# Minibinder variants against ribonuclease VapC

The target was ribonuclease VapC from Pseudomonadota.

Target sequence: MIILDTNVVSELMKAEPDEQVIAWLGQQPVASLFTTTITQAEIFYGLSLLPEGRRKQALLEAANLMFIEDLADRILSFDASAAMSYSDILGERRRAGKTMSQFNAQIAAIAQSRGAKLATRNVKDFIDSGIDIVDPWRR

Starting binder sequence: QEREYVSLYVKLSPERFAIVALPLVGDNEEKRFRYGEELAELSREFKRELREGASTPEEEDEVLRRFKRRVEELADEIER

Predicted complex (target, then binder):
Amino acid sequence: MIILDTNVVSELMKAEPDEQVIAWLGQQPVASLFTTTITQAEIFYGLSLLPEGRRKQALLEAANLMFIEDLADRILSFDASAAMSYSDILGERRRAGKTMSQFNAQIAAIAQSRGAKLATRNVKDFIDSGIDIVDPWRR
Amino acid sequence: QEREYVSLYVKLSPERFAIVALPLVGDNEEKRFRYGEELAELSREFKRELREGASTPEEEDEVLRRFKRRVEELADEIER
């Protein structure tokens, strides 16, 4: 189980996705890719801020296909199990002398509660939080 | 039963975009590694062909169809 954070999902929706991320994506086990309702909310909010037009409509279509079709049964919520992991995530960061945003702490807590890896470009935002991190942009 | 896909949003030209269903295949780590490397190469070739060989919407559409075909052929080869 590998959870894609917002920057990984956003890369797949860019006009020219990085080939290293495409290679990484093709290397993942079938049915191993997940995301979160937090990422879903961030993506659709970001799209709502775009000017009305053909580009916004195309990106909304792509996002709907990804979340409704491709990842339909693989969107994880911040549930009671994740809530129990949340304090451990923040505790690990505090012991390392680091802070963490509430959104990142929720994503990390979901990953910890499921025994999942987190795929992210922003490794420094999650390091020392007690979860396994993968950077799809690195070999 | 059915092949798993992930959607890519790709730019054909400044005002033209397409959505490409990217198949996810490979029943072992070696096949998946090969698949990922060859996908990245196909993506680089696709971008080059758009940049160097397509100046009309019809030519862009042909480059896109060729890319989709090559990706499906690669996925079929990996599954054998």

All structures and binding effects described here were predicted by computation rather than measured.

## 1. Tyr9Leu and Ser43Tyr

The Tyr9Leu and Ser43Tyr variant greatly underperformed the starting design in silico, leaving the start as the incumbent. Tyr9, on the binder's first strand, had made a backbone hydrogen bond with target Leu12 and packed against Met13, Ala15, Ala58 and Leu59. Ser43, on the binder's first helix, had only grazed target Glu19 and Ile22. The variant could not be placed reliably on the target, and the loss of one ring could not be separated from the addition of the other.

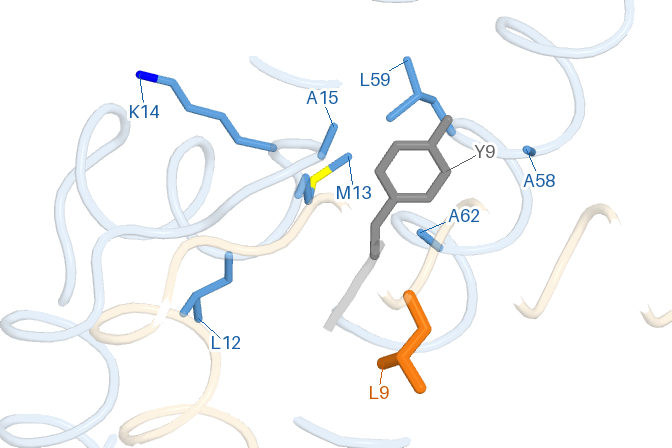
Tyr9Leu overlaid on the incumbent's pose, with the old side chain gray, the new one orange and target residues, including Met13, Ala58 and Leu59, blue. The close-ups each come from a single predicted structure, whose polar contacts are dashed; the text counts only contacts that most of the models share.

## 2. Val6Asn

Val6Asn was predicted to be strongly deleterious and was dropped. Val6, on the binder's first strand, had rested against target Leu25, and no dependable binding mode emerged with asparagine. A polar amide probably suited this hydrophobic spot poorly, and asparagine also favors strands less than valine does.

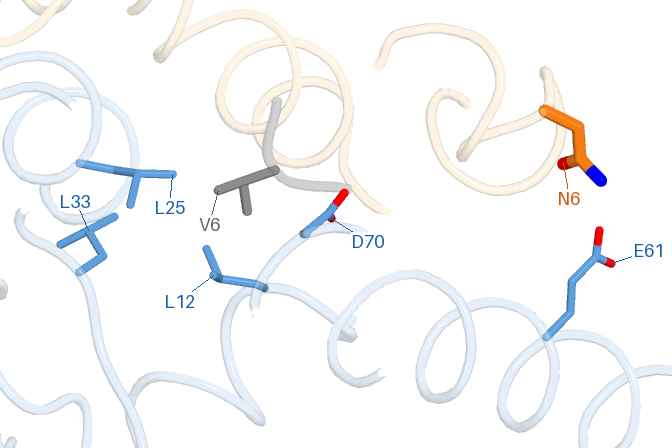
Val6Asn overlaid on the incumbent's pose near target Leu12, Leu25 and Leu33.

## 3. Glu4Asp

Glu4Asp was predicted to be neutral, so the incumbent stayed. From a binder loop, Glu4 had touched target Val30, hydrogen-bonded to the Ala31 backbone and formed a salt bridge with Arg74. The shorter aspartate kept only the Val30 contact, suggesting that those polar interactions contributed little.

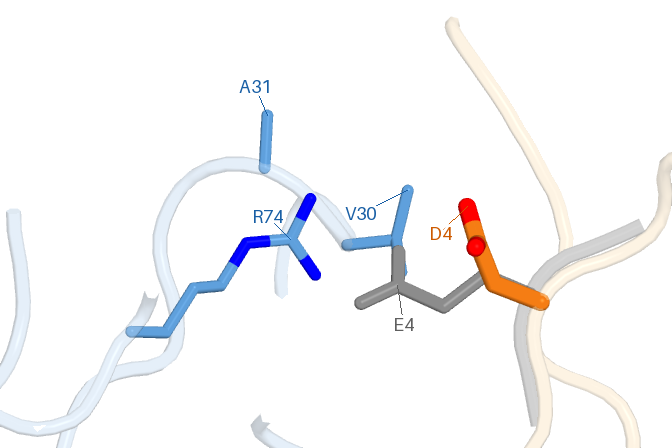
Glu4Asp beside target Val30, Ala31 and Arg74.

## 4. Tyr5Ile and Ala40Asp

Together, Tyr5Ile and Ala40Asp underperformed by a wide margin in silico. Binder Tyr5, on the first strand, had only brushed target Asp70, while binder Ala40, on the first helix, had sat against target Glu19 and Ala23. An aspartate there may have been repelled by Glu19, but the variant gave no reliable complex and neither substitution was tested alone.

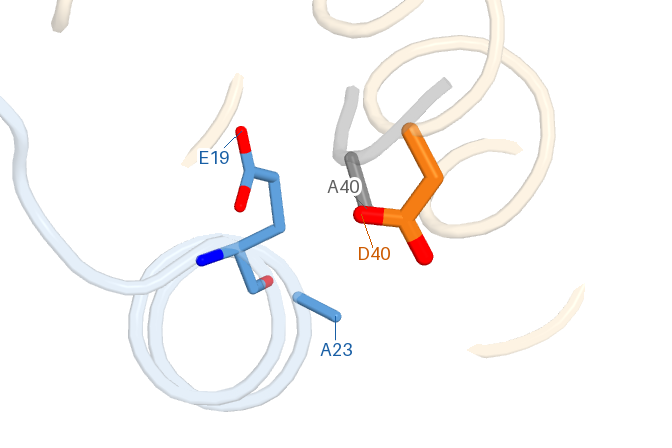
Ala40Asp superimposed on the incumbent's pose beside target Glu19 and Ala23.

## 5. Val6His and Arg44His

Combining Val6His with Arg44His was predicted to be highly deleterious. Binder Val6 had contacted target Leu25, and Arg44, on the binder's first helix, had lain against target Glu19. The variant's placement was uncertain. Histidine is bulkier and more polar than valine and mostly lacks arginine's positive charge, so either change could have been responsible.

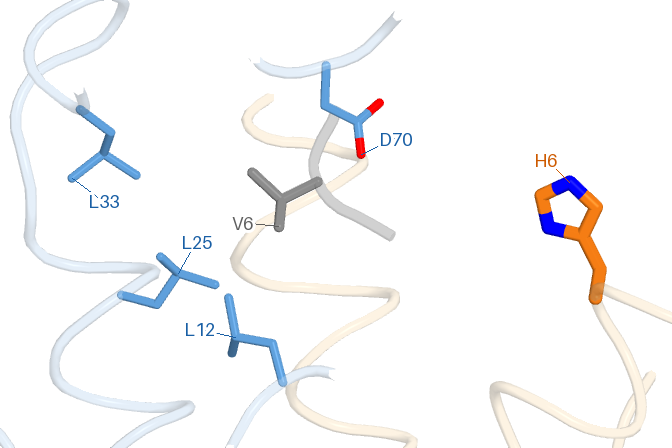
Val6His overlaid on the incumbent's pose among target Leu12, Leu25, Leu33 and Asp70.

## 6. Val25Leu

Val25Leu severely underperformed the incumbent in silico. This binder loop residue had made only marginal contact with target Gly26 and Val30, yet the variant had no well-defined binding mode. The contacts did not explain so large an effect.

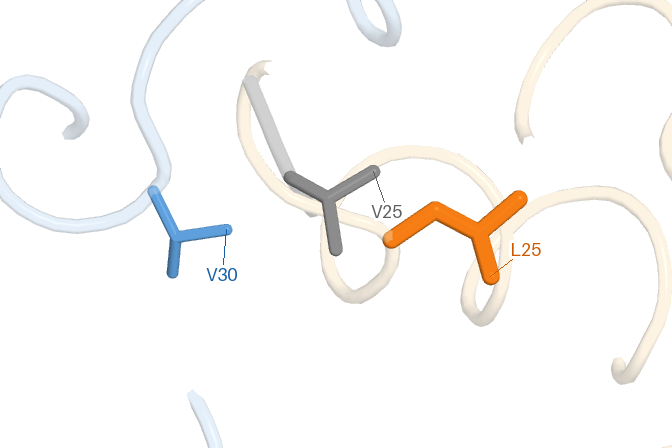
Val25Leu next to target Val30.

## 7. Leu8Arg and Arg32Gly

The prediction for Leu8Arg with Arg32Gly was strongly deleterious. Leu8, on the binder's first strand, had packed against target Leu12. Arg32, on its first helix, had hydrogen-bonded to the backbone of target Gln27 and lain along Gln27, Gln28 and Pro29. No credible complex remained, perhaps because a charge entered a hydrophobic contact, or because glycine removed the side chain and loosened the helix.

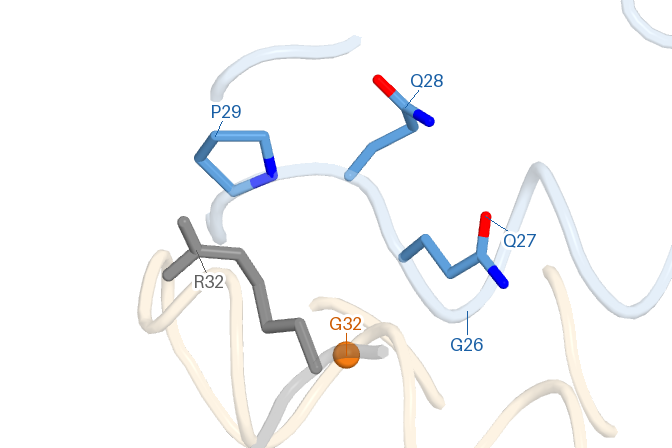
Arg32Gly superimposed on the incumbent's pose beside target Gly26, Gln27, Gln28 and Pro29.

## 8. Tyr9Trp and Ile19Phe

With Tyr9Trp and Ile19Phe, the design underperformed heavily in silico. Binder Tyr9 had reached target Ala58 and Leu59, and Ile19, on the binder's second strand, had met nearby target Glu61, Ala62 and Leu65. Both substitutions added bulk facing this helix, so crowding was plausible, though the modelled complex was too uncertain to show it.

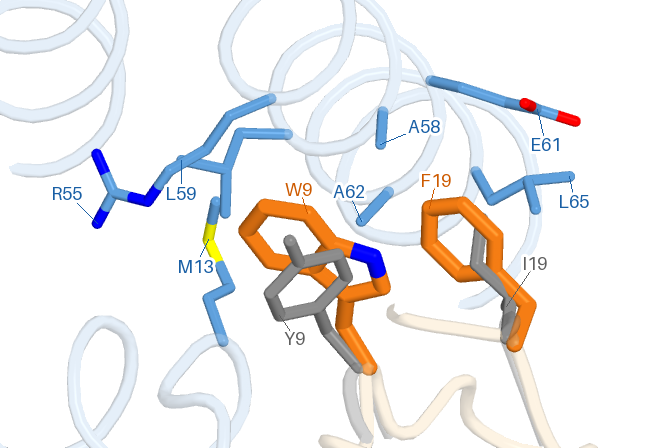
Tyr9Trp and Ile19Phe overlaid on the incumbent's pose near target Met13, Ala58, Ala62 and Leu65.

## 9. Tyr35Glu and Ser43Gln

Tyr35Glu and Ser43Gln were jointly predicted to be very deleterious. On the binder's first helix, Tyr35 had covered target Gly26, while Ser43 had scarcely reached target Glu19 and Ile22. The variant found no reliable position. Glutamate may have been a poor replacement for a ring lying on glycine's exposed backbone, although a cost from the glutamine could not be excluded.

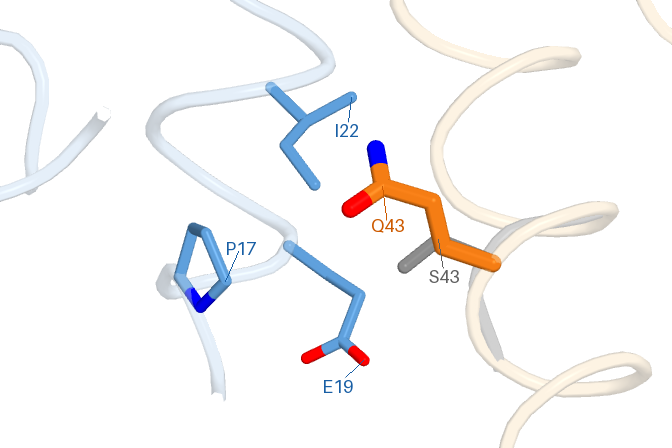
Ser43Gln overlaid on the incumbent's pose beside target Pro17, Glu19 and Ile22.

## 10. Ser7Lys

Ser7Lys underperformed in silico and was not kept. Ser7, on the binder's first strand, had hydrogen-bonded to target Asp70 through both backbone and side chain. Lysine kept the backbone bond, packed against target Leu65 and Asp70, and formed salt bridges with Glu69 and Asp70. However, binder Ile19 lost contact with target Glu61 and Leu65, as did binder Tyr9 with target Ala15. The new charge pairs apparently did not repay the lost hydroxyl bond and disturbed packing.

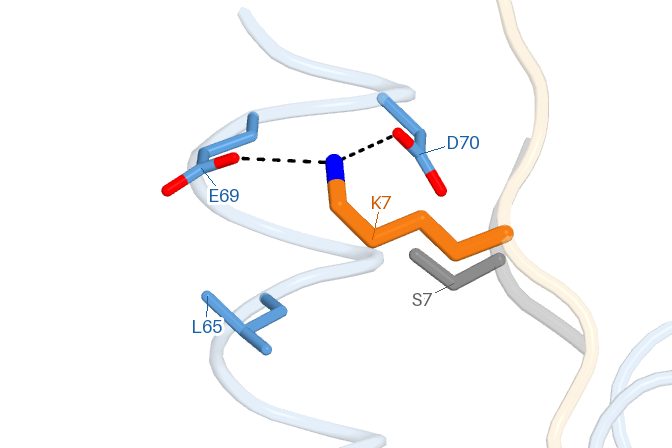
Ser7Lys with target Leu65, Glu69 and Asp70.

## 11. Ser7Leu and Tyr9Trp

A large deleterious effect was predicted for Ser7Leu with Tyr9Trp. Leucine could not reproduce the side-chain hydrogen bond from binder Ser7 to target Asp70, and tryptophan may have been too large for the site by target Met13, Ala58 and Leu59. The variant's contacts could not be assigned with confidence, and either substitution could have caused the decline.

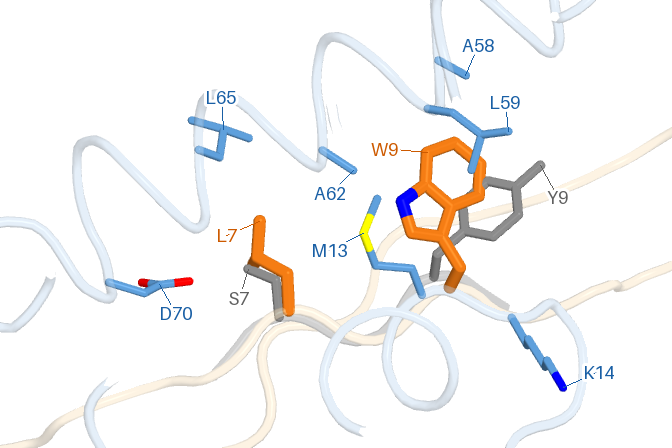
Tyr9Trp and Ser7Leu with target residues including Met13, Leu59, Leu65 and Asp70.

## 12. Glu15Asp and Leu39Phe

Glu15Asp plus Leu39Phe greatly underperformed in silico, so the starting design remained the incumbent. Glu15, in a binder loop, had lightly touched target Arg54, and Leu39, on the binder's first helix, had skimmed target Ile22 and Gly26. The variant lacked a trustworthy binding mode, which these faint contacts did little to explain.

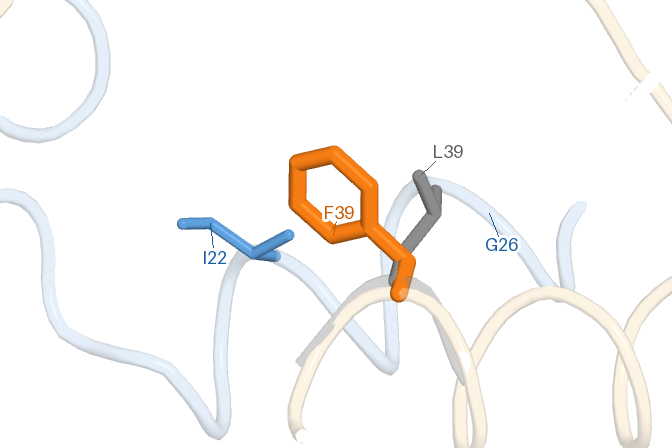
Leu39Phe superimposed on the incumbent's pose near target Ile22 and Gly26.

## 13. Phe33Leu

Phe33Leu greatly outperformed the starting design in silico, and the variant became the incumbent. At this position on the binder's first helix, both side chains packed against target Gln27. The differences lay elsewhere: Phe17, on the binder's second strand, gained contact with target Arg54 and Ala58, while binder Lys11 lost its backbone hydrogen bond with target Ala15. The smaller side chain may have let the binder settle differently, since the local contact did not explain the gain.

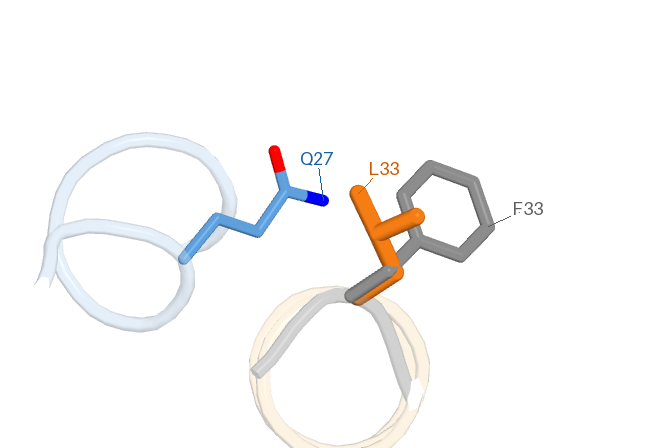
Phe33Leu beside target Gln27.

## 14. Tyr5Phe and Glu15Lys

Adding Tyr5Phe and Glu15Lys was predicted to be strongly deleterious, and the pair was discarded. Binder position 5 still only grazed target Asp70, and Lys15 lost the glutamate's slight contact with target Arg54. Although binder Arg32 gained contact with target Gln28, binder Phe17 came away from target Arg54 and Ala58, and binder Leu8 from target Pro17. Repulsion between the lysine and Arg54 was one possible cause.

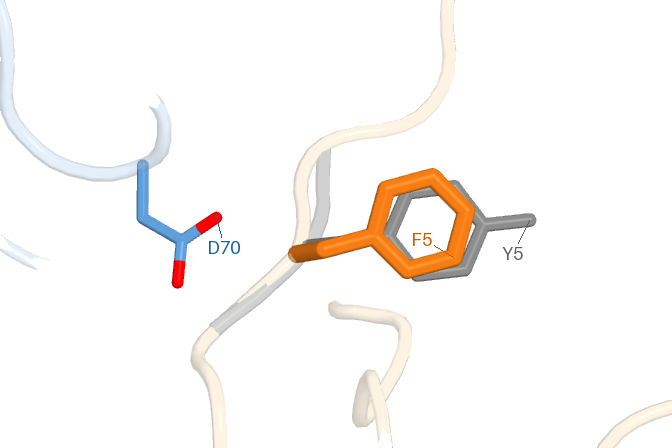
Tyr5Phe near target Asp70.

## 15. Tyr5Phe and Ala21Arg

Tyr5Phe with Ala21Arg outperformed the incumbent in silico, and both were carried forward. Ala21, on the binder's second strand, had made no persistent target contact, whereas arginine formed a salt bridge with target Asp70. Packing also appeared between binder Glu4 and target Ala31, and between binder Val6 and target Met66. Binder Phe5 remained marginal to the interface, making the arginine the likelier contributor, although it was not tested alone.

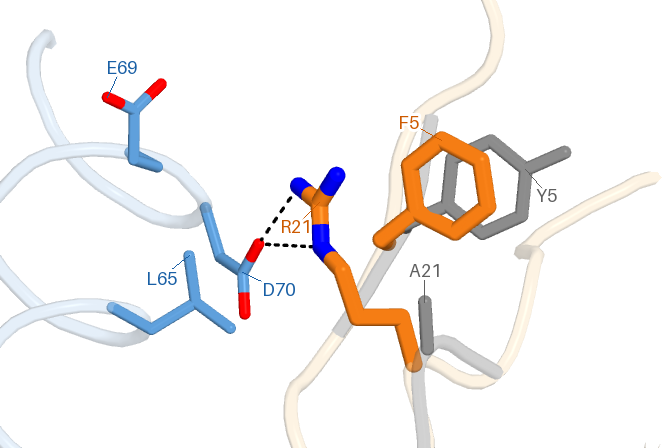
Ala21Arg and Tyr5Phe with target Leu65, Glu69 and Asp70.

## 16. Val6Ala and Tyr9Ile

Val6Ala combined with Tyr9Ile was predicted to be deleterious, leaving the incumbent unchanged. Binder Ala6 lost valine's contact with target Met66 and only brushed Leu25 and Asp70. Binder Ile9 kept the backbone bond to target Leu12 and the packing against Met13, Ala58 and Leu59, but exchanged Lys14 and Ala15 for Ala62.

Binder Ser43 gained a hydrogen bond to target Glu19, while binder Leu8, Phe17 and Ala40 lost contact with target Pro17, Arg54 and Ala23, respectively. The smaller side chains may together have loosened the fit.

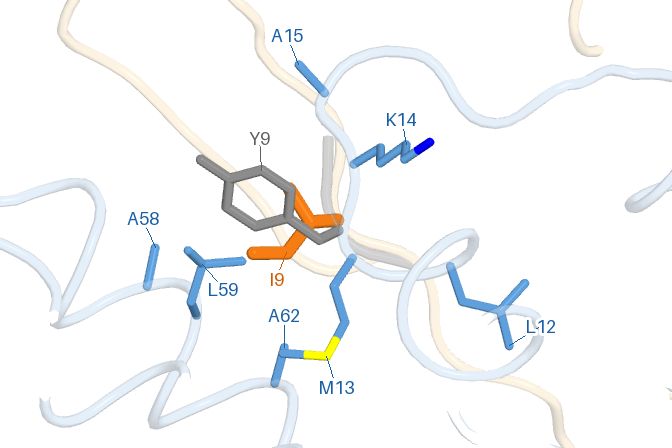
Tyr9Ile among target residues including Leu12, Met13, Ala58, Leu59 and Ala62.

## 17. Tyr9Phe and Ser43Tyr

Tyr9Phe with Ser43Tyr was predicted to be beneficial, and both were kept. Binder Phe9 preserved the backbone bond to target Leu12 and the packing against Met13, Ala58 and Leu59, though not Lys14 or Ala15. Binder Tyr43 lay against target Pro17, Glu19 and Ile22, a surface that serine had hardly reached. Binder Arg44 gained a salt bridge with target Glu19, while binder Val6 left target Met66 and binder Lys47 lost its hydrogen bond to the backbone of target Pro17.

The added aromatic packing plausibly helped, but neither substitution was isolated. Ser43Tyr had also been in the strongly deleterious pair of trial 1, so that outcome may have reflected leucine at binder position 9 or the different surrounding sequence.

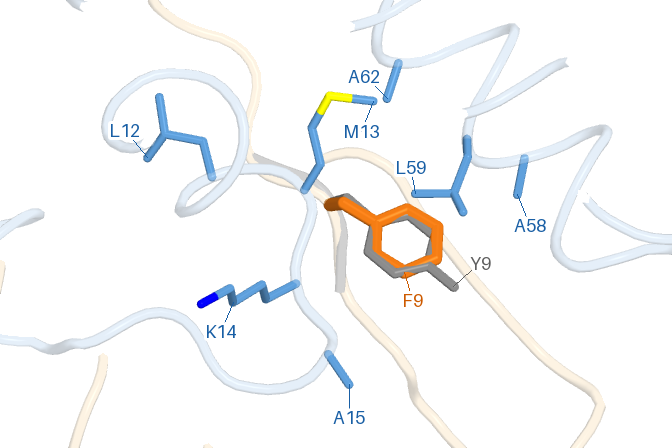
Tyr9Phe among target residues including Leu12, Met13, Ala58 and Leu59.

## Final design

The best design overall carried Tyr5Phe, Tyr9Phe, Ala21Arg, Phe33Leu and Ser43Tyr. It far outperformed the start in silico, and its interface was predicted with confidence.

Final binder sequence: QEREFVSLFVKLSPERFAIVRLPLVGDNEEKRLRYGEELAELYREFKRELREGASTPEEEDEVLRRFKRRVEELADEIER

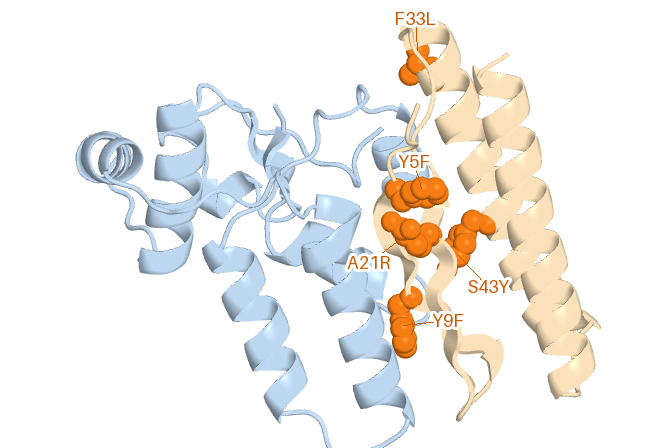
The final complex, with the target pale blue, the binder pale orange and side chains that differ from the start as orange spheres.

## What the predictions favored

The predictions favored a binder whose first strand was hydrogen-bonded to target Leu12 through the backbone at position 9, and to target Asp70 through a small polar serine at position 7. Hydrophobic side chains surrounded these bonds: binder Leu8 against target Leu12, Pro17 and Ile22, binder Phe9 against target Met13, Ala58 and Leu59, and binder Phe17 and Ile19 along the target helix from Arg54 to Leu65. Arginine at binder position 21 supplied a charge partner for target Asp70.

On the binder's first helix, leucine rather than phenylalanine at position 33 was the only predicted gain traceable to one substitution. The favored helix also set Arg32 and Tyr35 against target Gln27 and Gly26, a small Ala40 against target Ala23, an aromatic Tyr43 over target Pro17 and Ile22, and positively charged Arg44 and Lys47 beside target Glu19.

Binder position 4 tolerated either acidic residue, but the predictions argued against asparagine at 6, lysine at 7 and leucine at 25. Paired substitutions gave less certain grounds to avoid tryptophan or an aliphatic residue at binder position 9, extra bulk at 19 or 39, positive charge at 8 or 15, glycine at 32, and negative charge at 35 or 40.